# Reviewing mutations in a minibinder against a Rotaria RRM protein

A tyrosine on a β-strand lies at the centre of this site on an RRM domain-containing protein from Rotaria, with hydrophobic helix residues on one side and a lysine-bearing loop on the other. The starting design was a 69-residue helical minibinder. Nothing was tested at the bench: all structures and effects on binding are computed predictions.

Target sequence: MALRGNAELIRLCLIVHDVDKSIENSEIEETIEQTIGDVSFEIHEGKLYSIEDTPYRKLYLNFENERNLNELMKIGAIEIHNKRFLVSRYNRKDTPHSGRITPYLLIKSSEKNNSKKTLKDLTEFNIKEYFTTFGKVINFQRNDDHEATLKFAHYDIVDRIILTNPSHEINGVIIDVEKAVSPQASK

Starting binder: SPIVPFEQFPPFVQFVIREREGDVEDLEEERAATSSEAERARLSRQIALAKQSNLEFVQEKSREVLRAQ

Computed backbone of the complex, before any changes:
Amino acid sequence: MALRGNAELIRLCLIVHDVDKSIENSEIEETIEQTIGDVSFEIHEGKLYSIEDTPYRKLYLNFENERNLNELMKIGAIEIHNKRFLVSRYNRKDTPHSGRITPYLLIKSSEKNNSKKTLKDLTEFNIKEYFTTFGKVINFQRNDDHEATLKFAHYDIVDRIILTNPSHEINGVIIDVEKAVSPQASK
Amino acid sequence: SPIVPFEQFPPFVQFVIREREGDVEDLEEERAATSSEAERARLSRQIALAKQSNLEFVQEKSREVLRAQ
């Protein structure tokens, strides 16, 4: 496939959004080092734009491996001079999204529960209230007594939930979380 | 200012060049979709700046390639 090399580059790429032009690339590098440790990555400037005569840019970060990239994605932002700059995975509409990024979270009753507890014991309100602490929930759909799917406003919220912990506890019920392919991605 | 053949850039630089070109295409699509004369003029200025910035980026990266030879 002509895009194999591009797919690997995309997998190892993060974008830092809306960075003031006054902030040097070296300050970004130092902040990332302070945040996730001394790791190897490249920085390249992307799109330049202005908002009310103030110049901004996005930055492309190229990591050597997903482990280091995931450490930054778990945090989801970079803070410099009391300003917060969002970090996201690369997402271009003409690039396949075969489960790498998704706004959908699949939650399942964990095998770690005793045999009496399942997802059925949690109401929609219990589940939404818990997951709203990570970001805005758009939709909830119970699939059965053991599974439900949530849609979030942004795919980065799903990433943070999973990277924070693959298992979560809500009112004494342990649930496992994973990325879901879009429910409309029919066969 | 010299510009090397695209294939001589490191792979991630090639990726960023293509991304910068795509960003210009996105602005051109946005301009084509708007009917406001003021907004079209604003987008035209942004497109011109982005194209110039892209040329400068390619020139800078070309000089880096040549220095490494």

The binder's first helix lay across that tyrosine, the target's Y60. Each design was built on the running best and compared with it.

## 1. E19R

Binder E19 packed against and hydrogen-bonded to target Y60 and Y90, and formed a salt bridge with target R92. Our calculations indicated that E19R strongly disfavored complex formation. The binder could no longer be placed reliably, probably because arginine cannot accept the tyrosines' hydrogen bonds and would repel R92.

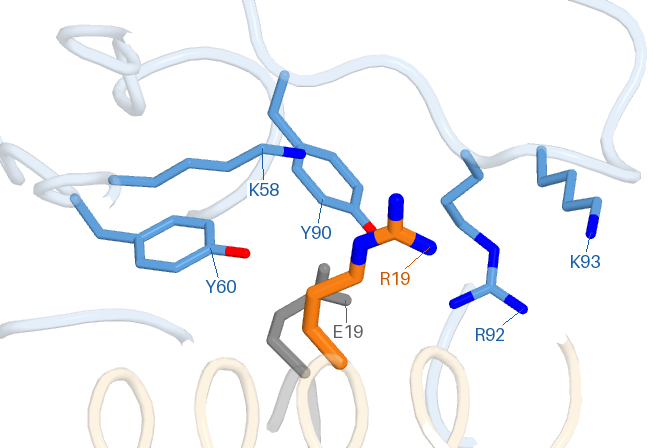
E19R near target Y60, Y90 and R92, with the old side chain gray, the new one orange and target residues blue. Each close-up shows one of several predicted models, with close polar atoms joined by dashes; the discussion ignores those that don't recur across predictions.

## 2. E19Y and G22Y

Tyrosines replaced both E19 and binder G22, which grazed target R92. Following these mutations, predicted binding was greatly reduced. No dependable pose emerged; lost charge and added bulk were both plausible causes.

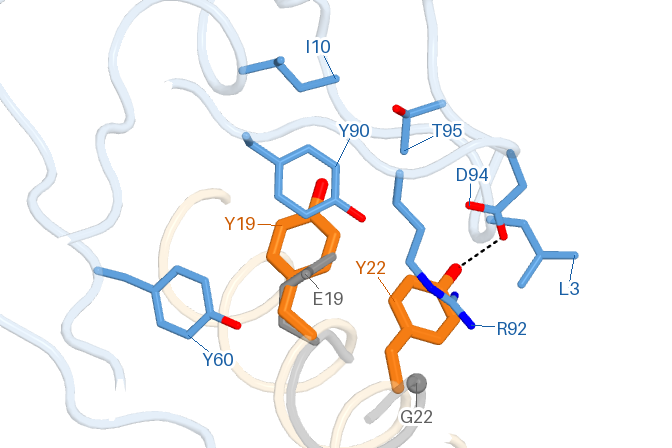
E19Y and G22Y near target Y60, Y90 and R92.

## 3. R18Q and R63K

Neither binder arginine had a lasting contact with the target. Under R18Q and R63K, modelled binding was essentially unaffected. Q18 brushed target L3 and K63 stayed clear, as might be expected outside the core. The starting design remained the running best.

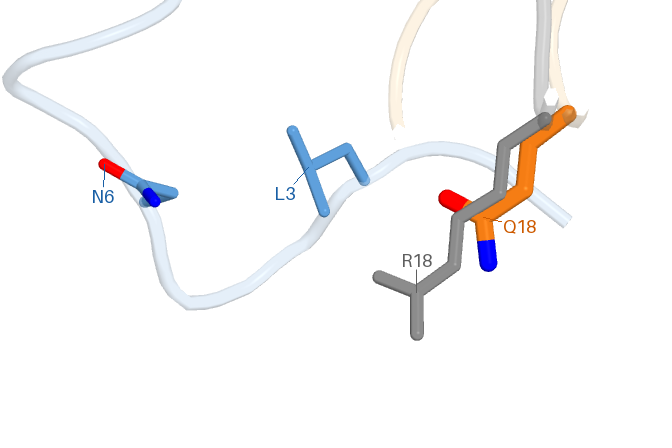
R18Q near target L3 and N6.

## 4. S53M and K61A

On the binder's second helix, S53 lightly touched target L48, and K61 grazed target H44. Our calculations indicated that S53M with K61A heavily disfavored the complex. The pose became uncertain. Methionine may have crowded the L48 loop, but the lysine's removal could also have mattered.

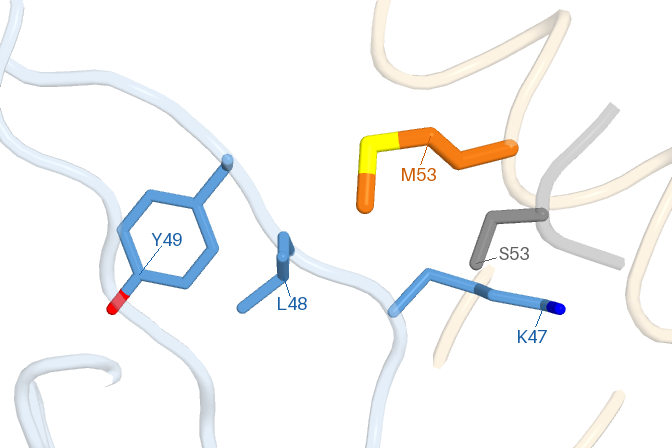
S53M beside target K47, L48 and Y49.

## 5. F15V and E19L

Binder F15 rested on target I10, C13, Y60 and Y90, beside the hydrogen bonds made by E19. Following F15V and E19L, predicted binding fell sharply. The model found no convincing arrangement, plausibly because valine covers less surface and leucine's side chain cannot hydrogen-bond.

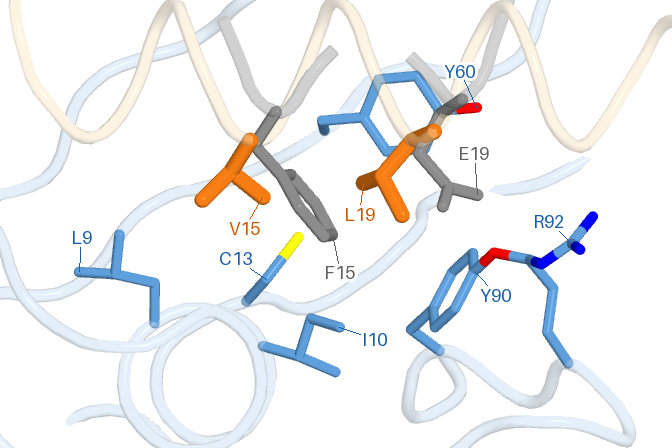
F15V and E19L near target I10, C13, Y60 and Y90.

## 6. R20K

Binder R20 hydrogen-bonded to the backbone of target E45 and G46 and lay against G46. Under R20K, computed binding was about the same. Lysine kept the backbone bonds, suggesting that either long, positive donor could serve. The running best kept arginine.

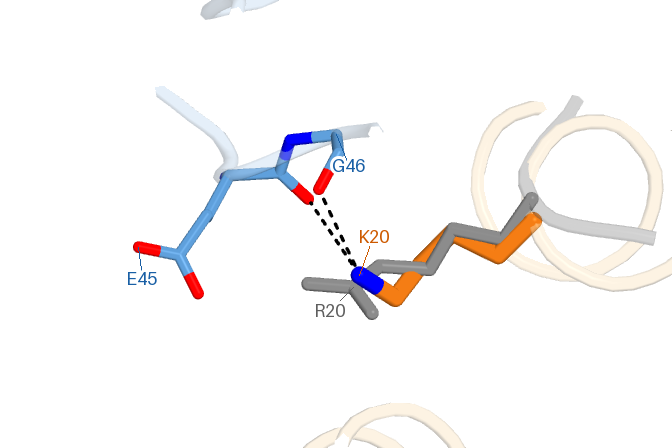
R20K beside target E45 and G46.

## 7. V24I and R42K

Binder V24 and R42 had no persistent contact with the target. Our calculations indicated that V24I with R42K favored complex formation, and this became the running best. Neither new residue engaged the target, but binder L49 now packed against target L48 and Y49, and binder S53 against L48. The second helix may have settled differently, though the contacts did not show why.

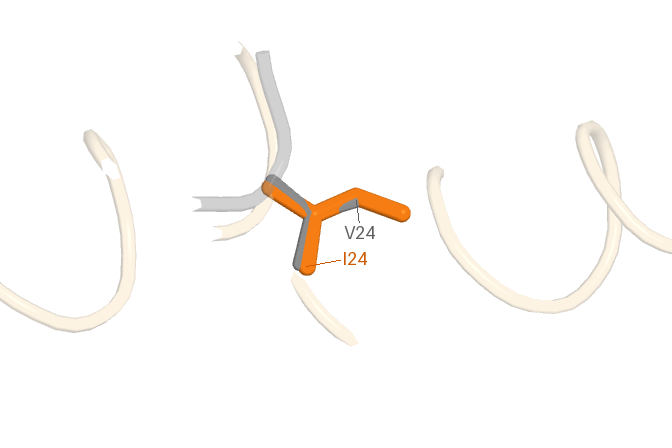
V24I, with no target residue close enough to draw.

## 8. R18Q and D23G

Binder R18 now skimmed target A2 and N6, while binder D23 lay against target K47 and formed salt bridges with target K58 and R92. Following R18Q and D23G, predicted binding was enhanced, and both were carried forward.

Q18 grazed N6 and G23 grazed K47. The D23 salt bridges disappeared, as did one from binder D26 to R92, but binder R20 and A50 gained packing against K47. Removing the aspartate may have let that lysine nestle closer. R18Q had been part of a neutral pair in design 3, which hinted at D23G without isolating it.

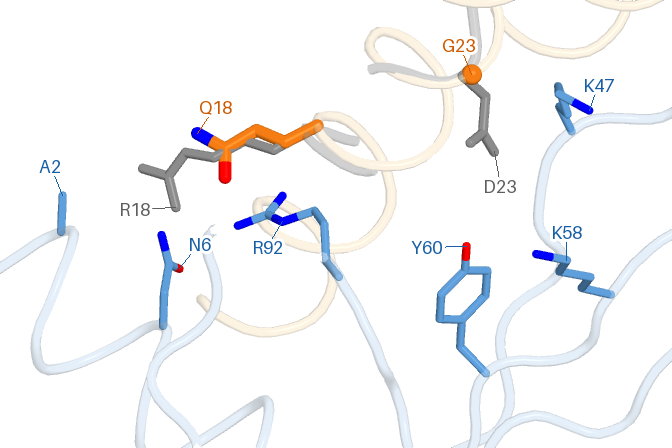
R18Q and D23G near target N6, K47, K58 and R92.

## 9. S53F

Binder S53 was now packed against target L48. Under S53F, modelled binding was much worse. No trustworthy pose remained, suggesting that the ring was too large for this spot, even beside a hydrophobic partner.

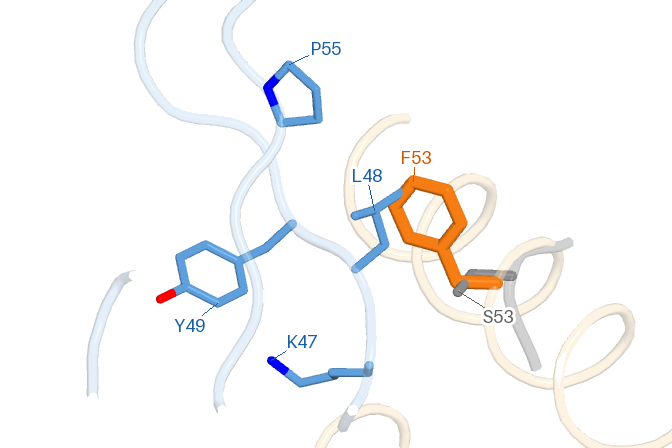
S53F laid onto the earlier design's pose, near target K47, L48 and Y49.

## 10. E19D and R20H

Binder E19 held target Y60, Y90 and R92, while binder R20 bonded to the backbone of target E45 and G46. Our calculations indicated that E19D with R20H strongly disfavored the complex.

D19 kept the tyrosine bonds but paired with target K58 instead of R92. H20 packed against target G46, K47 and Y60 and bonded to the K47 backbone, leaving the original backbone partners. The shorter side chains probably lacked reach, and contacts gained elsewhere, including a restored salt bridge from binder D26 to R92, did not compensate.

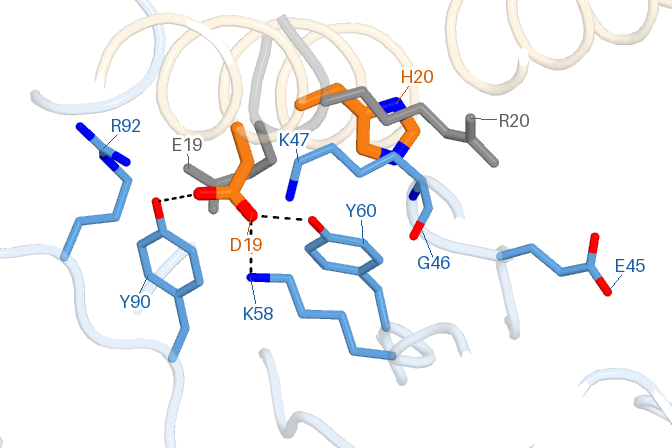
E19D and R20H near target E45, G46, K58, Y60, Y90 and R92.

## 11. F15M

In the running best, binder F15 covered target I10, Y60 and Y90. Following F15M, predicted binding was greatly reduced. Methionine touched target L9, C13 and Y90 but left I10 and Y60, and binder E19 lost its hydrogen bond to Y60. The flat ring probably both covered that tyrosine and supported the neighbouring bond.

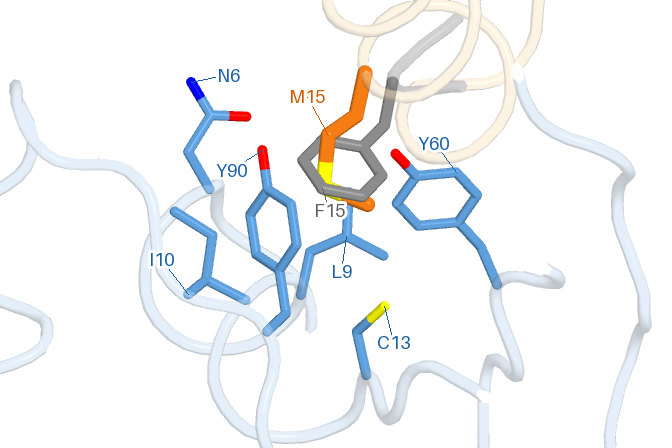
F15M among target L9, I10, C13, Y60 and Y90.

## 12. R20E

Binder R20 bonded to the backbone of target E45 and G46 and packed against target G46 and K47. Under R20E, computed binding was far worse. Glutamate formed a salt bridge with K47 and hydrogen bonds to its backbone and to target Y60. However, the original backbone bonds vanished, and binder E19 lost its bond to Y60. A carboxylate cannot donate to backbone carbonyls, and it may have competed with E19.

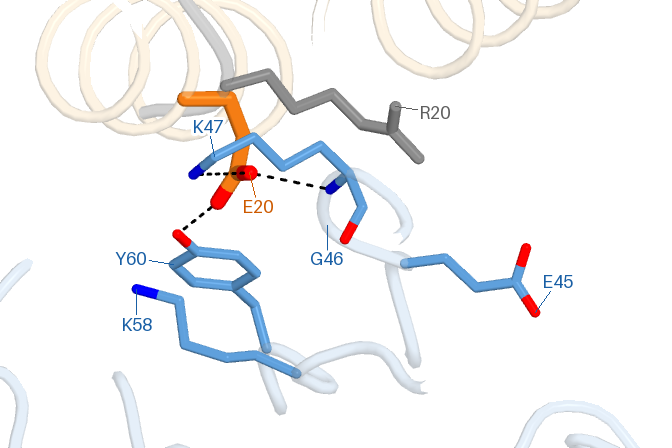
R20E near target E45, G46, K47 and Y60.

## 13. P11R and V13N

Binder P11 made only glancing contact with target L9, as did binder V13 with target H44. Our calculations indicated that P11R with V13N heavily disfavored complex formation. The binder's placement became unreliable. Such light contacts did not explain this, although the mutations may have disturbed the start of the first helix.

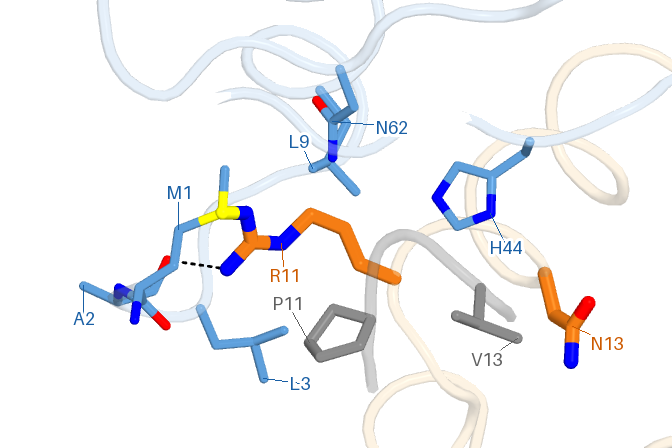
P11R and V13N near target L3, L9 and H44.

## 14. E19L and L49E

Binder E19 bonded to the target's two tyrosines, and binder L49 rested on target L48, Y49 and S50. Following E19L and L49E, predicted binding dropped steeply. No credible pose was found. Losing the carboxylate at 19 again seemed a likely cause, but L49E could have contributed.

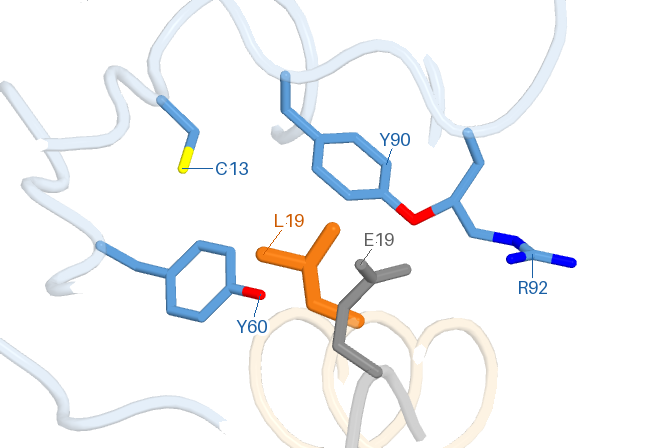
E19L near target C13, Y60, Y90 and R92.

## 15. S53D

Binder S53 sat against target L48. Under S53D, modelled binding was better, and this became the running best. Aspartate kept the L48 contact, and binder I24 gained packing against target K47. Meanwhile, binder L49 left target L48 and Y49, and binder Q46 lost a bond to the backbone of target S50. A short acid may have suited the nearby target K21, but no salt bridge appeared to support that idea.

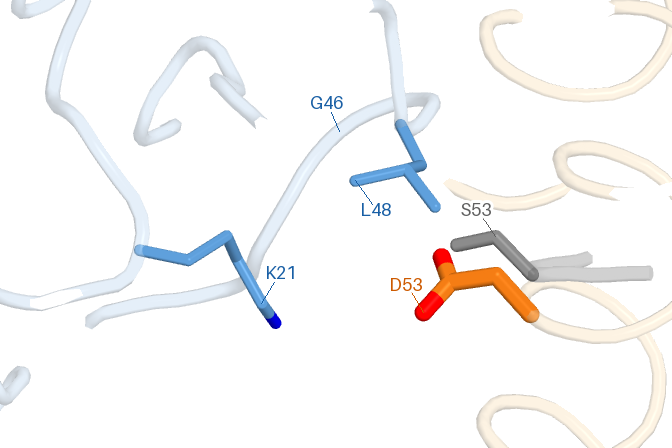
S53D near target K21, G46 and L48.

## 16. P11S and D53E

Binder P11 skimmed target L9, and binder D53 packed against target L48. Our calculations indicated that P11S with D53E strongly disfavored the complex. The pose was left unresolved. Glutamate's extra length fitted the pattern of larger residues faring poorly at 53, but losing the proline was an equally possible cause.

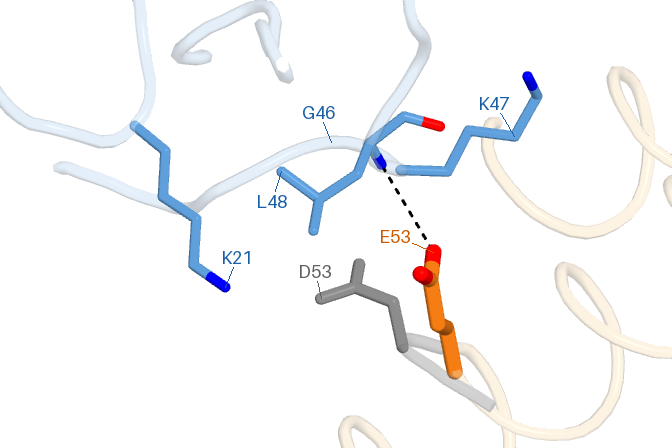
D53E near target K21, G46, K47 and L48.

## 17. F12L and V13Y

Binder F12 sat among target L9, C13, H44, Y60, L61 and N62, while binder V13 just reached H44. Following F12L and V13Y, predicted binding was severely reduced. The model could not dock the binder with any certainty. Leucine may have underfilled the pocket, or tyrosine may have crowded its rim.

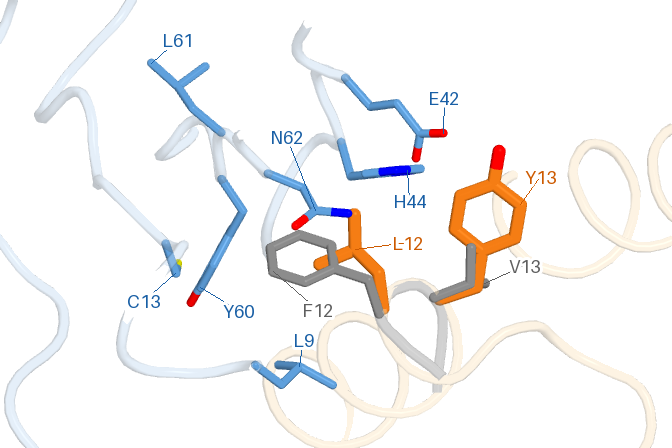
F12L and V13Y laid onto the earlier design's pose, near target C13, H44, Y60 and N62.

## 18. V16I and R63K

Binder V16 packed against target H44 and Y60, whereas binder R63 had no regular partner on the target. Under V16I and R63K, computed binding was worse. I16 kept valine's contacts and K63 stayed clear, but binder F12 lost touch with target L61. The extra methyl group may have nudged F12 outward; R63K, part of the neutral design 3, seemed the less likely cause.

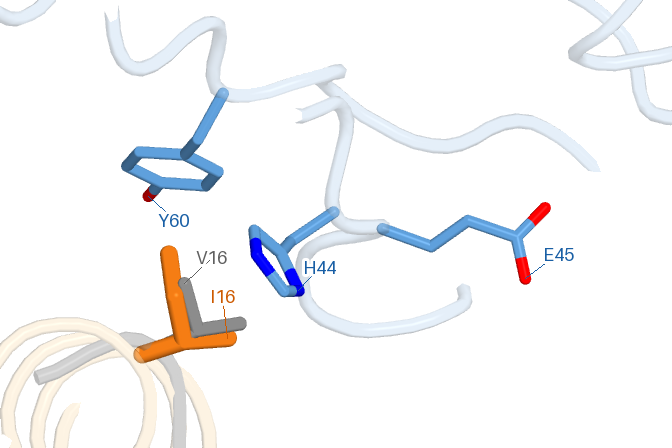
V16I near target H44, E45 and Y60.

## What the target wants from a binder

Design 15 was the overall best, carrying R18Q, D23G, V24I, R42K and S53D. Its modelled interface was confident, and its predicted binding was far better than the starting design's.

Final binder: SPIVPFEQFPPFVQFVIQEREGGIEDLEEERAATSSEAERAKLSRQIALAKQDNLEFVQEKSREVLRAQ

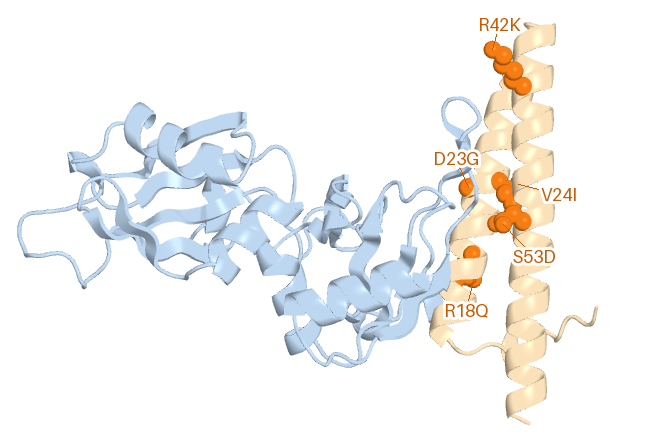
The final complex, with the target pale blue, the binder pale orange and side chains that differ from the start as orange spheres.

The predictions favored keeping the core of the binder's first helix: F12 in the pocket around target C13, H44 and Y60, an aromatic F15 over Y60 and Y90, and a compact V16 against H44 and Y60. They also favored glutamate at binder position 19, bonding to both tyrosines, and arginine or lysine at 20, donating to the backbone of target E45 and G46. The evidence for F12 and V16 came only from paired mutations.

The predicted gains arose at the edges. In the best design, binder R20, I24 and A50 packed against target K47, with glycine at binder position 23. A short aspartate at 53 met target L48, and binder K61 hydrogen-bonded to target H44.

The predictions argued against bulk at binder position 53, methionine at 15 and charge reversal at 19 or 20, and they urged caution at P11 and V13. Salt bridges alone were a poor guide: the models favored preserving the packing and hydrogen bonds around target Y60 while adjusting the fit along the K47–L48 loop.